# Fitting a Minibinder to a DsrE Family Protein, One Mutation at a Time

A tryptophan ends the chain of this bacterial DsrE family protein. Its broad indole ring sits on a strand next to a helix that carries methionine, phenylalanine, valine and arginine, so an approaching binder meets both oily and charged side chains.

Target sequence: MRMKHLILTAVLGLMPFAGMPSWAHEGHMHQHHTQAQDNITVVVNLTRDKAPSAVMAIRFATVSLERGNPTIIWLNSEGVRLADAKAKPSQASKMLQEFISKGGKVYVCPHCANALGVKELVKGAEFGKPDMVFGLLSEERVRIISW

Starting binder, a helical minibinder of 94 residues: SKLLDQLRNKILKHAKLLIQFAKENEIDDEYLDYIEKVYNIVKNYELSRRVYEELALRLGKVFEEIVDDDELEQPLGKKIIDSYADIRQHIVEN

Modelled complex:
Amino acid sequence: MRMKHLILTAVLGLMPFAGMPSWAHEGHMHQHHTQAQDNITVVVNLTRDKAPSAVMAIRFATVSLERGNPTIIWLNSEGVRLADAKAKPSQASKMLQEFISKGGKVYVCPHCANALGVKELVKGAEFGKPDMVFGLLSEERVRIISW
Amino acid sequence: SKLLDQLRNKILKHAKLLIQFAKENEIDDEYLDYIEKVYNIVKNYELSRRVYEELALRLGKVFEEIVDDDELEQPLGKKIIDSYADIRQHIVEN
Repeated sequence: MRMKHLILTAVLGLMPFAGMPSWAHEGHMHQHHTQAQDNITVVVNLTRDKAPSAVMAIRFATVSLERGNPTIIWLNSEGVRLADAKAKPSQASKMLQEFISKGGKVYVCPHCANALGVKELVKGAEFGKPDMVFGLLSEERVRIISW
Repeated sequence: SKLLDQLRNKILKHAKLLIQFAKENEIDDEYLDYIEKVYNIVKNYELSRRVYEELALRLGKVFEEIVDDDELEQPLGKKIIDSYADIRQHIVEN
């Protein structure tokens, strides 16, 4: 029997229907065109470099790309390690490179990369720039989802 | 609504996969009990979109806490990852 400590009280908390952000209660983001044919741009905000979270996030991003949505993975915090050309390959880092090969875009927070010693990126990944972030925030057809 | 029914059905399917996973891997009963409670709530009530989204996120977090690397590579683990990606994709597209 596998022991999974740590999650019991947090998962079983008294909030099965609580914890929604306050902005989520009012005038939620409306979709005039809710169909996949009206392509959205999906930004996956990925902060972790380890399985299972990184694997699940990159699989989601790949599914998004396969559905015809332009898809960006924004690597920040510890997630920048997934794009480190000098790191030992992992399941998640191999999936990231496959995502790139399928036309996915990968941007890396340069401040986070510097702080963590990530200097050389895998082929196809790029360091992000401030005007990219502001451009994305101003676009109505951009959806940001975090992992 | 049609979109809401689709989301509900995807969550029910996902919860069933997690119940199967928890039983097959003898996960602690507290996790299994929580997943079963979520399944029964979603099965027996019509909920708001926000509540469905929150429950889906909670099921995703439970899986992250109970799965190990070997189980991610197994057929059931892959089905669960794909099922969760399908839910999150439905939410982000609609």

All structures and binding effects described here come from computational prediction rather than experiment.

In the starting model, the binder's fifth helix runs past the target's Met56, Arg59, Phe60, Val63 and Arg67 and reaches that tryptophan, Trp147. The binder's third helix meets the target around Pro52, and both its second and third helices touch the target's N-terminal stretch. Each candidate makes a single mutation in the best binder so far, called the parent sequence, and is compared with it.

## 1. Tyr34 to Phe

Changing Tyr34 to Phe in the binder's second helix leaves predicted binding about the same. The tyrosine rests against the target's Leu12, while the phenylalanine, lacking the hydroxyl, finds no lasting partner. The binder also moves, and its Tyr31 and Arg58 lose touch with the target's Leu8 and Met15. These N-terminal contacts seem to count for little, and the parent sequence stays.

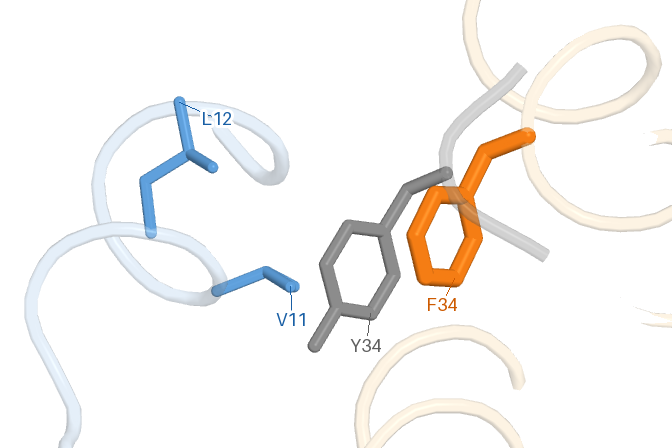
Tyr34 to Phe near the target's Val11 and Leu12, with the old side chain in gray, the new one in orange and target residues in blue. Dashes in these pictures mark polar contacts in a single prediction; only those that persist from model to model count as bonds in the text.

## 2. Leu3 to Val

The calculation neither favors nor disfavors Leu3 to Val, in the binder's first helix. Neither side chain makes a steady contact with the target, so shortening this one has little to disturb at the interface. Leucine remains.

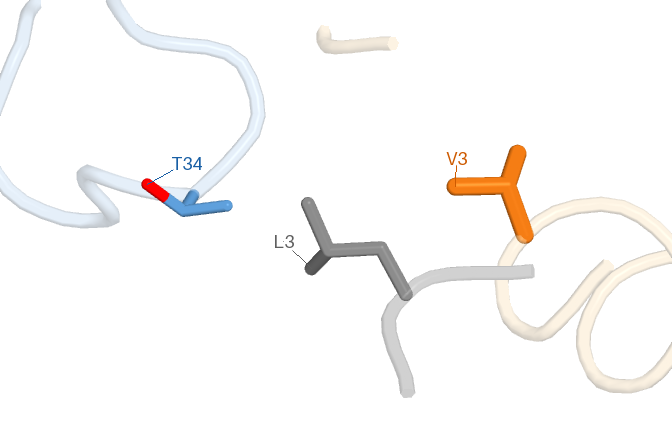
Leu3 to Val, shown with the target's Thr34.

## 3. Ala85 to Met

Ala85 to Met, in the binder's fifth helix, is strongly disfavored by the calculation. Alanine's methyl group nestles against the target's Phe60 and Val63. With methionine there, the binder can no longer be placed reliably on the target. Both residues are hydrophobic, so size is the likely problem: a long side chain may prop apart two closely fitted helices. Alanine is kept.

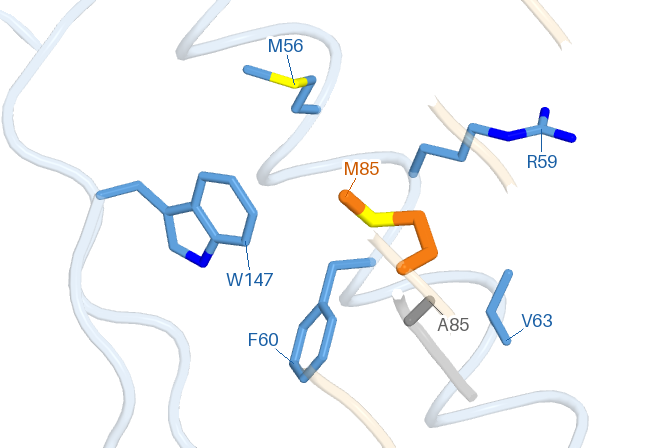
Ala85 to Met among the target's Met56, Arg59, Phe60, Val63 and Trp147.

## 4. Arg88 to Leu

With Arg88 to Leu, one turn farther along the fifth helix, the binder is predicted to bind better. Arginine lies against the target's Phe60, Ile145 and Trp147, and leucine touches the same residues. That patch is hydrophobic, so leucine probably covers it without the cost of pulling a charged group away from water.

As the binder resettles, its Gln89 gains contact with the target's Val63, and its Arg58 leaves the target's Met15. This candidate becomes the parent sequence.

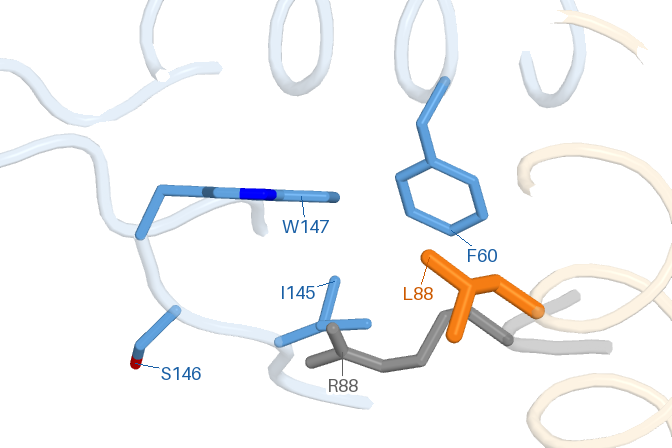
Arg88 to Leu beside the target's Phe60, Ile145 and Trp147.

## 5. Glu30 to Gln

Glu30 to Gln, in the binder's second helix, makes no real difference to predicted binding. The glutamate touched the target's Leu8 in the starting model but has no regular partner in the current parent sequence. The neutral glutamine only grazes the target's Leu6 as the binder shifts, and it is not carried forward.

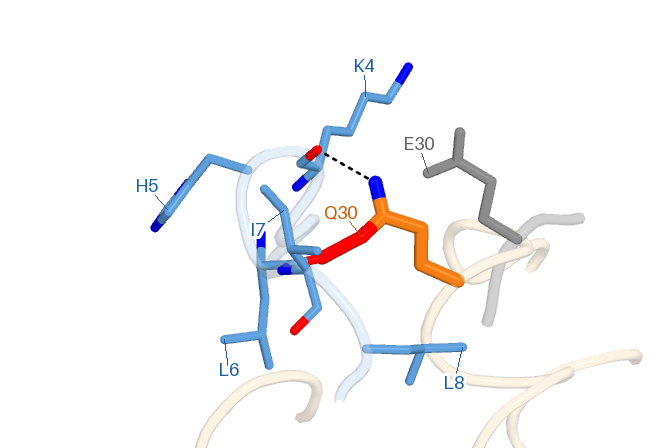
Glu30 to Gln alongside target residues Lys4 through Leu8.

## 6. Glu30 to Asn

A candidate with Glu30 to Asn is predicted to bind about as well as the parent sequence. The binder changes position, and the shorter amide just brushes the target's Thr9 where glutamate had no steady contact. Taken with the glutamine result, this suggests that neither the charge nor this small change in length matters much here. Glutamate stays.

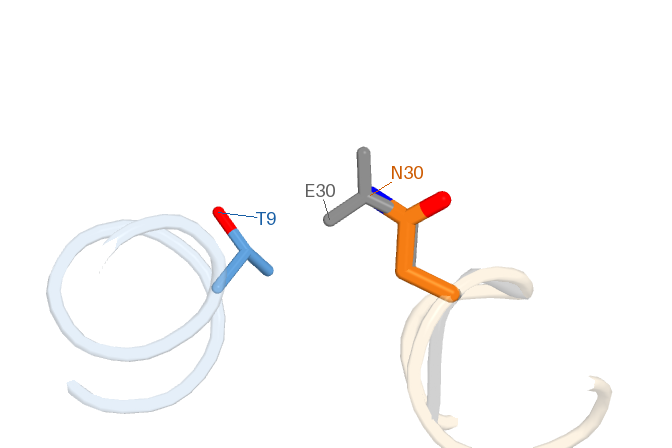
Glu30 to Asn near the target's Thr9, with the old binder laid onto the new pose.

## 7. Glu64 to Trp

Replacing Glu64 with Trp in the binder's third helix gives far worse predicted binding. The glutamate forms a salt bridge with the target's Arg48, hydrogen-bonds to Ser53, and fits against Pro52 and Met56. The tryptophan variant yields no trustworthy model of the complex. A bulky ring that cannot accept a hydrogen bond as a carboxylate does is plausibly a poor match for this partly polar spot, and the mutation is dropped.

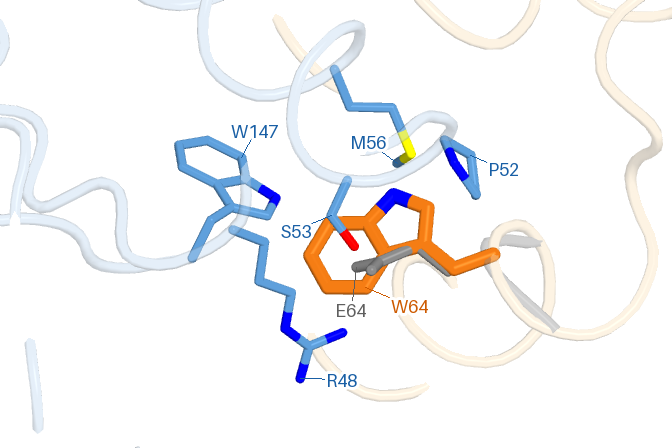
Glu64 to Trp with the target's Arg48, Pro52, Ser53, Met56 and Trp147, the variant laid onto the earlier design's pose.

## 8. Gln89 to Asp

The calculation heavily disfavors Gln89 to Asp, in the binder's fifth helix. Glutamine lies across the target's Phe60, Val63, Ser64 and Arg67. Aspartate keeps only Arg67 of these, forming a salt bridge with it, and adds a hydrogen bond to the target's Asn69. In the altered arrangement, the binder's Asp86 also pairs with Arg67, and its Ala85 touches the target's Arg59.

The new polar contacts look attractive, but they apparently cannot make up for withdrawing from Phe60 and Val63. The parent sequence is unchanged.

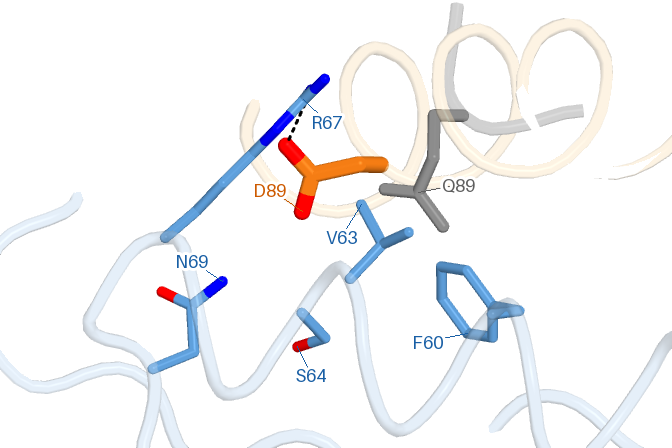
Gln89 to Asp with the target's Phe60, Val63, Ser64, Arg67 and Asn69.

## 9. Lys61 to Arg

Predicted binding holds level for Lys61 to Arg, in the binder's third helix. The mutation preserves the positive charge, and neither residue engages the target consistently in these models, although the binder's placement changes. Lysine is retained.

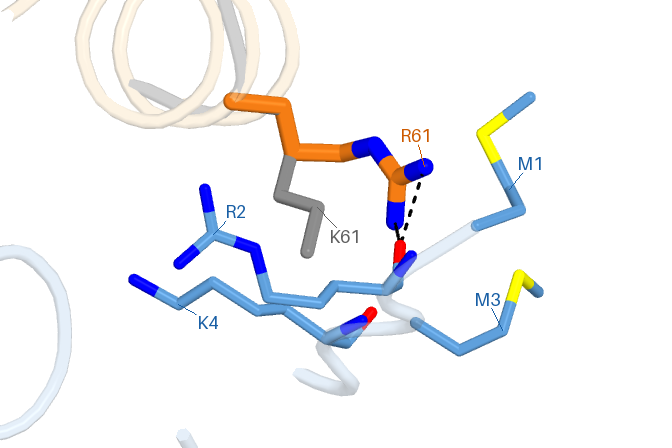
Lys61 to Arg near target residues Met1 through Lys4, with the old binder laid onto the new pose.

## 10. Asp82 to Trp

Asp82 to Trp, in the binder's fifth helix, is predicted to bind much worse. Aspartate makes a salt bridge with the target's Arg59. Tryptophan instead leans on Arg59 and Val63, and the binder is displaced. The added surface contact seems a poor trade for the charge pair, though the ring's bulk could also contribute. Aspartate stays.

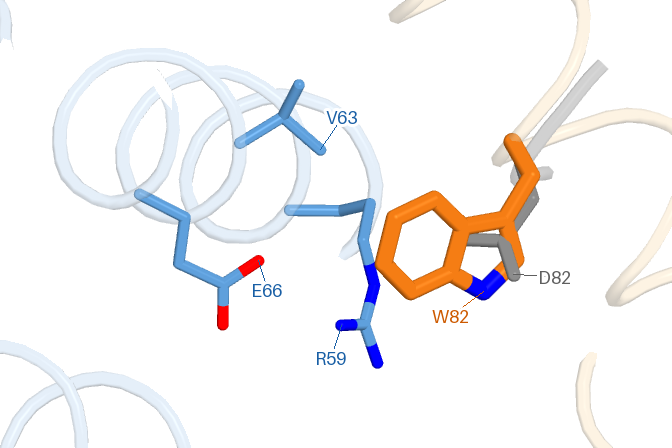
Asp82 to Trp beside the target's Arg59, Val63 and Glu66.

## 11. Ile91 to Val

Trimming Ile91 to Val in the binder's fifth helix has no clear effect on predicted binding. Neither residue holds a contact with the target, despite sitting on a helix that does. The binder moves so that its Leu57 meets the target's Trp23 and its Arg58 meets Met15, but these additions bring no evident gain. Isoleucine is kept.

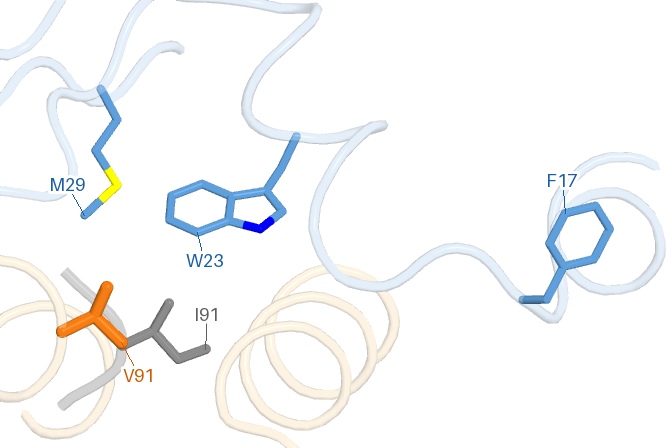
Ile91 to Val, shown with the target's Phe17, Trp23 and Met29.

## 12. Gln89 to Ile

Gln89 to Ile, in the binder's fifth helix, is favored by the calculation. Isoleucine touches the same target residues as glutamine: Phe60, Val63, Ser64 and Arg67. Its branched hydrocarbon probably suits the phenyl ring and valine better than an amide does. That reading also fits the aspartate result, where a shorter, charged side chain left them behind.

With a change in the binder's placement, its Arg58 gains a hydrogen bond to the backbone of the target's Leu14, while its Ala85 loses the target's Val63. The new parent sequence carries both Leu88 and Ile89.

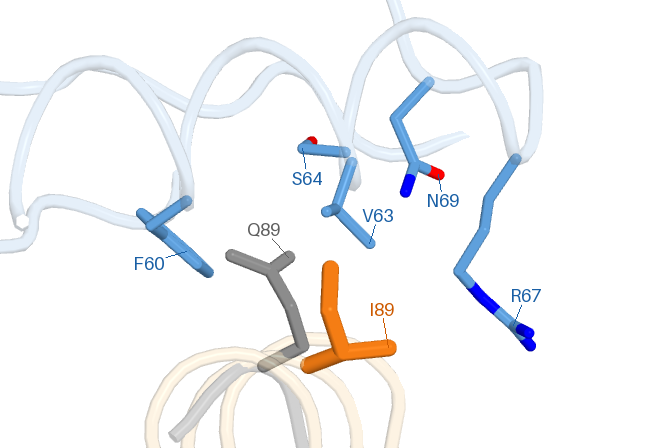
Gln89 to Ile with the target's Phe60, Val63, Ser64, Arg67 and Asn69.

## 13. Tyr45 to His

The calculation is indifferent to Tyr45 to His, in a loop of the binder. The modelled complex rearranges, but neither ring has a steady partner on the target, which probably explains the lack of effect. Tyrosine remains.

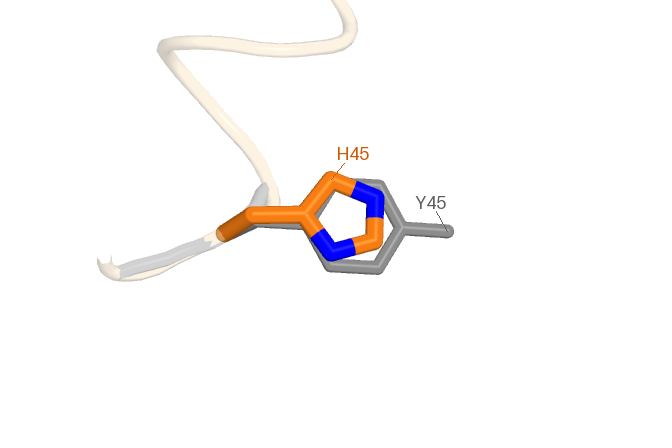
Tyr45 to His, with the old binder laid onto the new pose and no target residue close enough to draw.

## 14. Glu73 to Lys

Reversing a charge in the binder's fourth helix with Glu73 to Lys leaves predicted binding essentially unchanged. Glutamate hydrogen-bonds to the target's Gln91, which lysine only skims once the binder has shifted. The bond may be worth little because water can readily take its place. The parent sequence keeps glutamate.

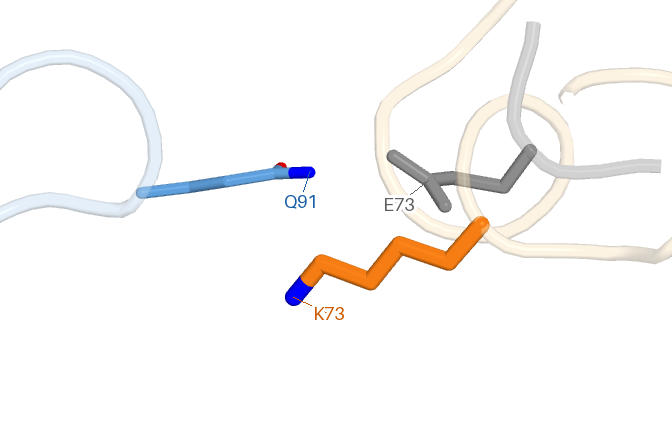
Glu73 to Lys next to the target's Gln91.

## 15. Glu64 to Asn

The candidate carrying Glu64 to Asn in the third helix is predicted to bind worse. In the current parent sequence, glutamate contacts the target's Pro52, Ser53 and Met56 and hydrogen-bonds to Ser53, though the earlier salt bridge to Arg48 is absent. Asparagine retains only Pro52.

The binder also moves, separating its Lys61 from the like-charged Arg48 of the target, yet that relief does not offset the loss. Given the tryptophan result too, this position seems to need glutamate's combination of reach, slim shape and carboxylate. Glutamate stays.

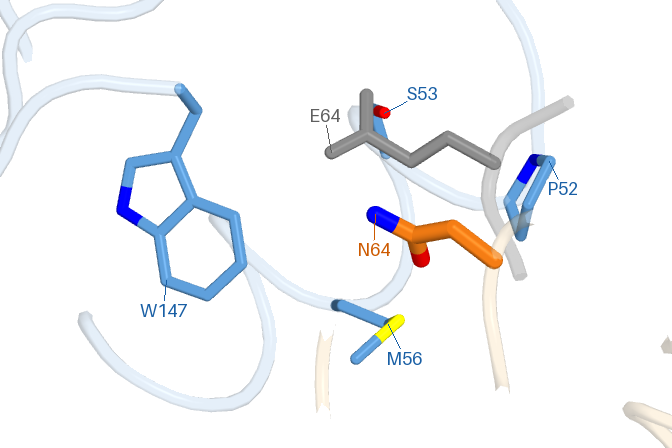
Glu64 to Asn among the target's Pro52, Ser53, Met56 and Trp147.

## 16. Arg58 to Glu

Arg58 to Glu, in the binder's third helix, comes out about even with the parent sequence in the calculation. Arginine touches the target's Leu14 and hydrogen-bonds to its backbone, whereas glutamate lies against the target's Val11. In the shifted complex, the binder's Lys61 again moves away from the target's Arg48. Contacts with the N-terminal stretch appear interchangeable, and the mutation is not adopted.

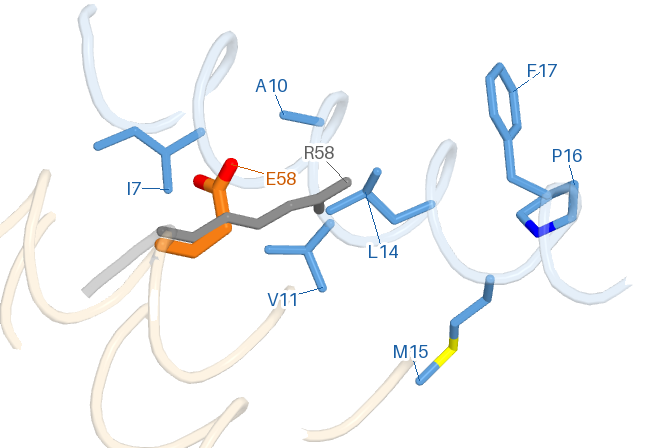
Arg58 to Glu near the target's Val11, Leu14, Met15 and Phe17.

## 17. Arg49 to Gln

For Arg49 to Gln, also in the binder's third helix, predicted binding stays much as it is. Neither side chain makes lasting contact with the target. As the binder adjusts, its Arg58 loses the hydrogen bond to the backbone of the target's Leu14 at no apparent cost, another hint that this bond is dispensable. Arginine is retained.

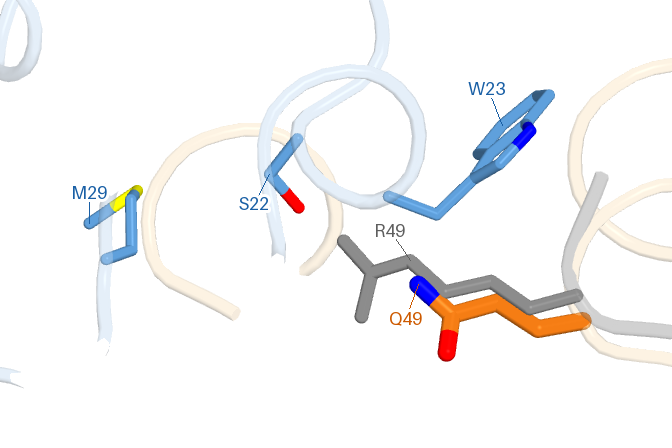
Arg49 to Gln, shown with the target's Ser22, Trp23 and Met29.

## What this target wants from a binder

The best design is candidate 12, which combines Arg88 to Leu with Gln89 to Ile. It is predicted to bind far better than the starting binder, and its interface is modelled with confidence.

Final sequence: SKLLDQLRNKILKHAKLLIQFAKENEIDDEYLDYIEKVYNIVKNYELSRRVYEELALRLGKVFEEIVDDDELEQPLGKKIIDSYADILIHIVEN

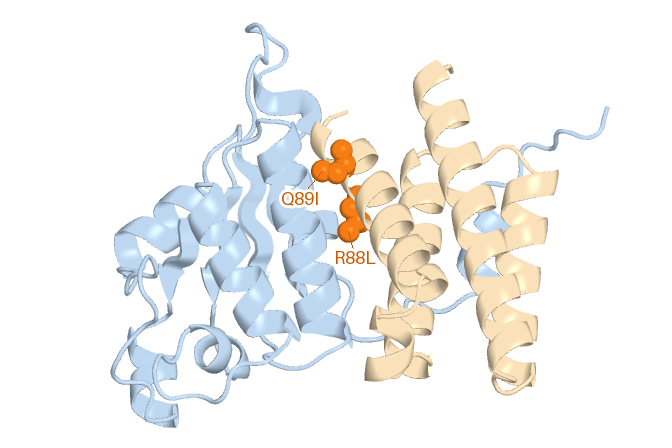
The whole final complex, with the target in pale blue, the binder in pale orange and the side chains that differ from the start as orange spheres.

The predictions favor a hydrophobic face on the binder's fifth helix, centered on the target's Phe60. Binder position 88 does well with leucine against Phe60 and Trp147, position 89 with isoleucine against Phe60 and Val63, and position 85 with a small alanine. The binder's Phe63, Ile81 and Tyr84 cover the target's Met56, and its Val92 reaches the target's Ile40 and Ile145, though these positions were never varied.

Around that core, the predictions favor keeping two acidic binder residues: Asp82, paired with the target's Arg59, and Glu64, hydrogen-bonded to the target's Ser53. The binder's Glu93 also pairs with the target's Arg67, but its contribution is untested.

The calculation argues against bulk at binder positions 64, 82 and 85, against shortening Glu64 to asparagine, and against aspartate at 89, even when it makes a salt bridge. Mutations facing the target's N-terminal stretch or lying away from the interface make little predicted difference. The predicted gains come from giving nonpolar side chains to positions that already touch the surface around Phe60 and have room for them.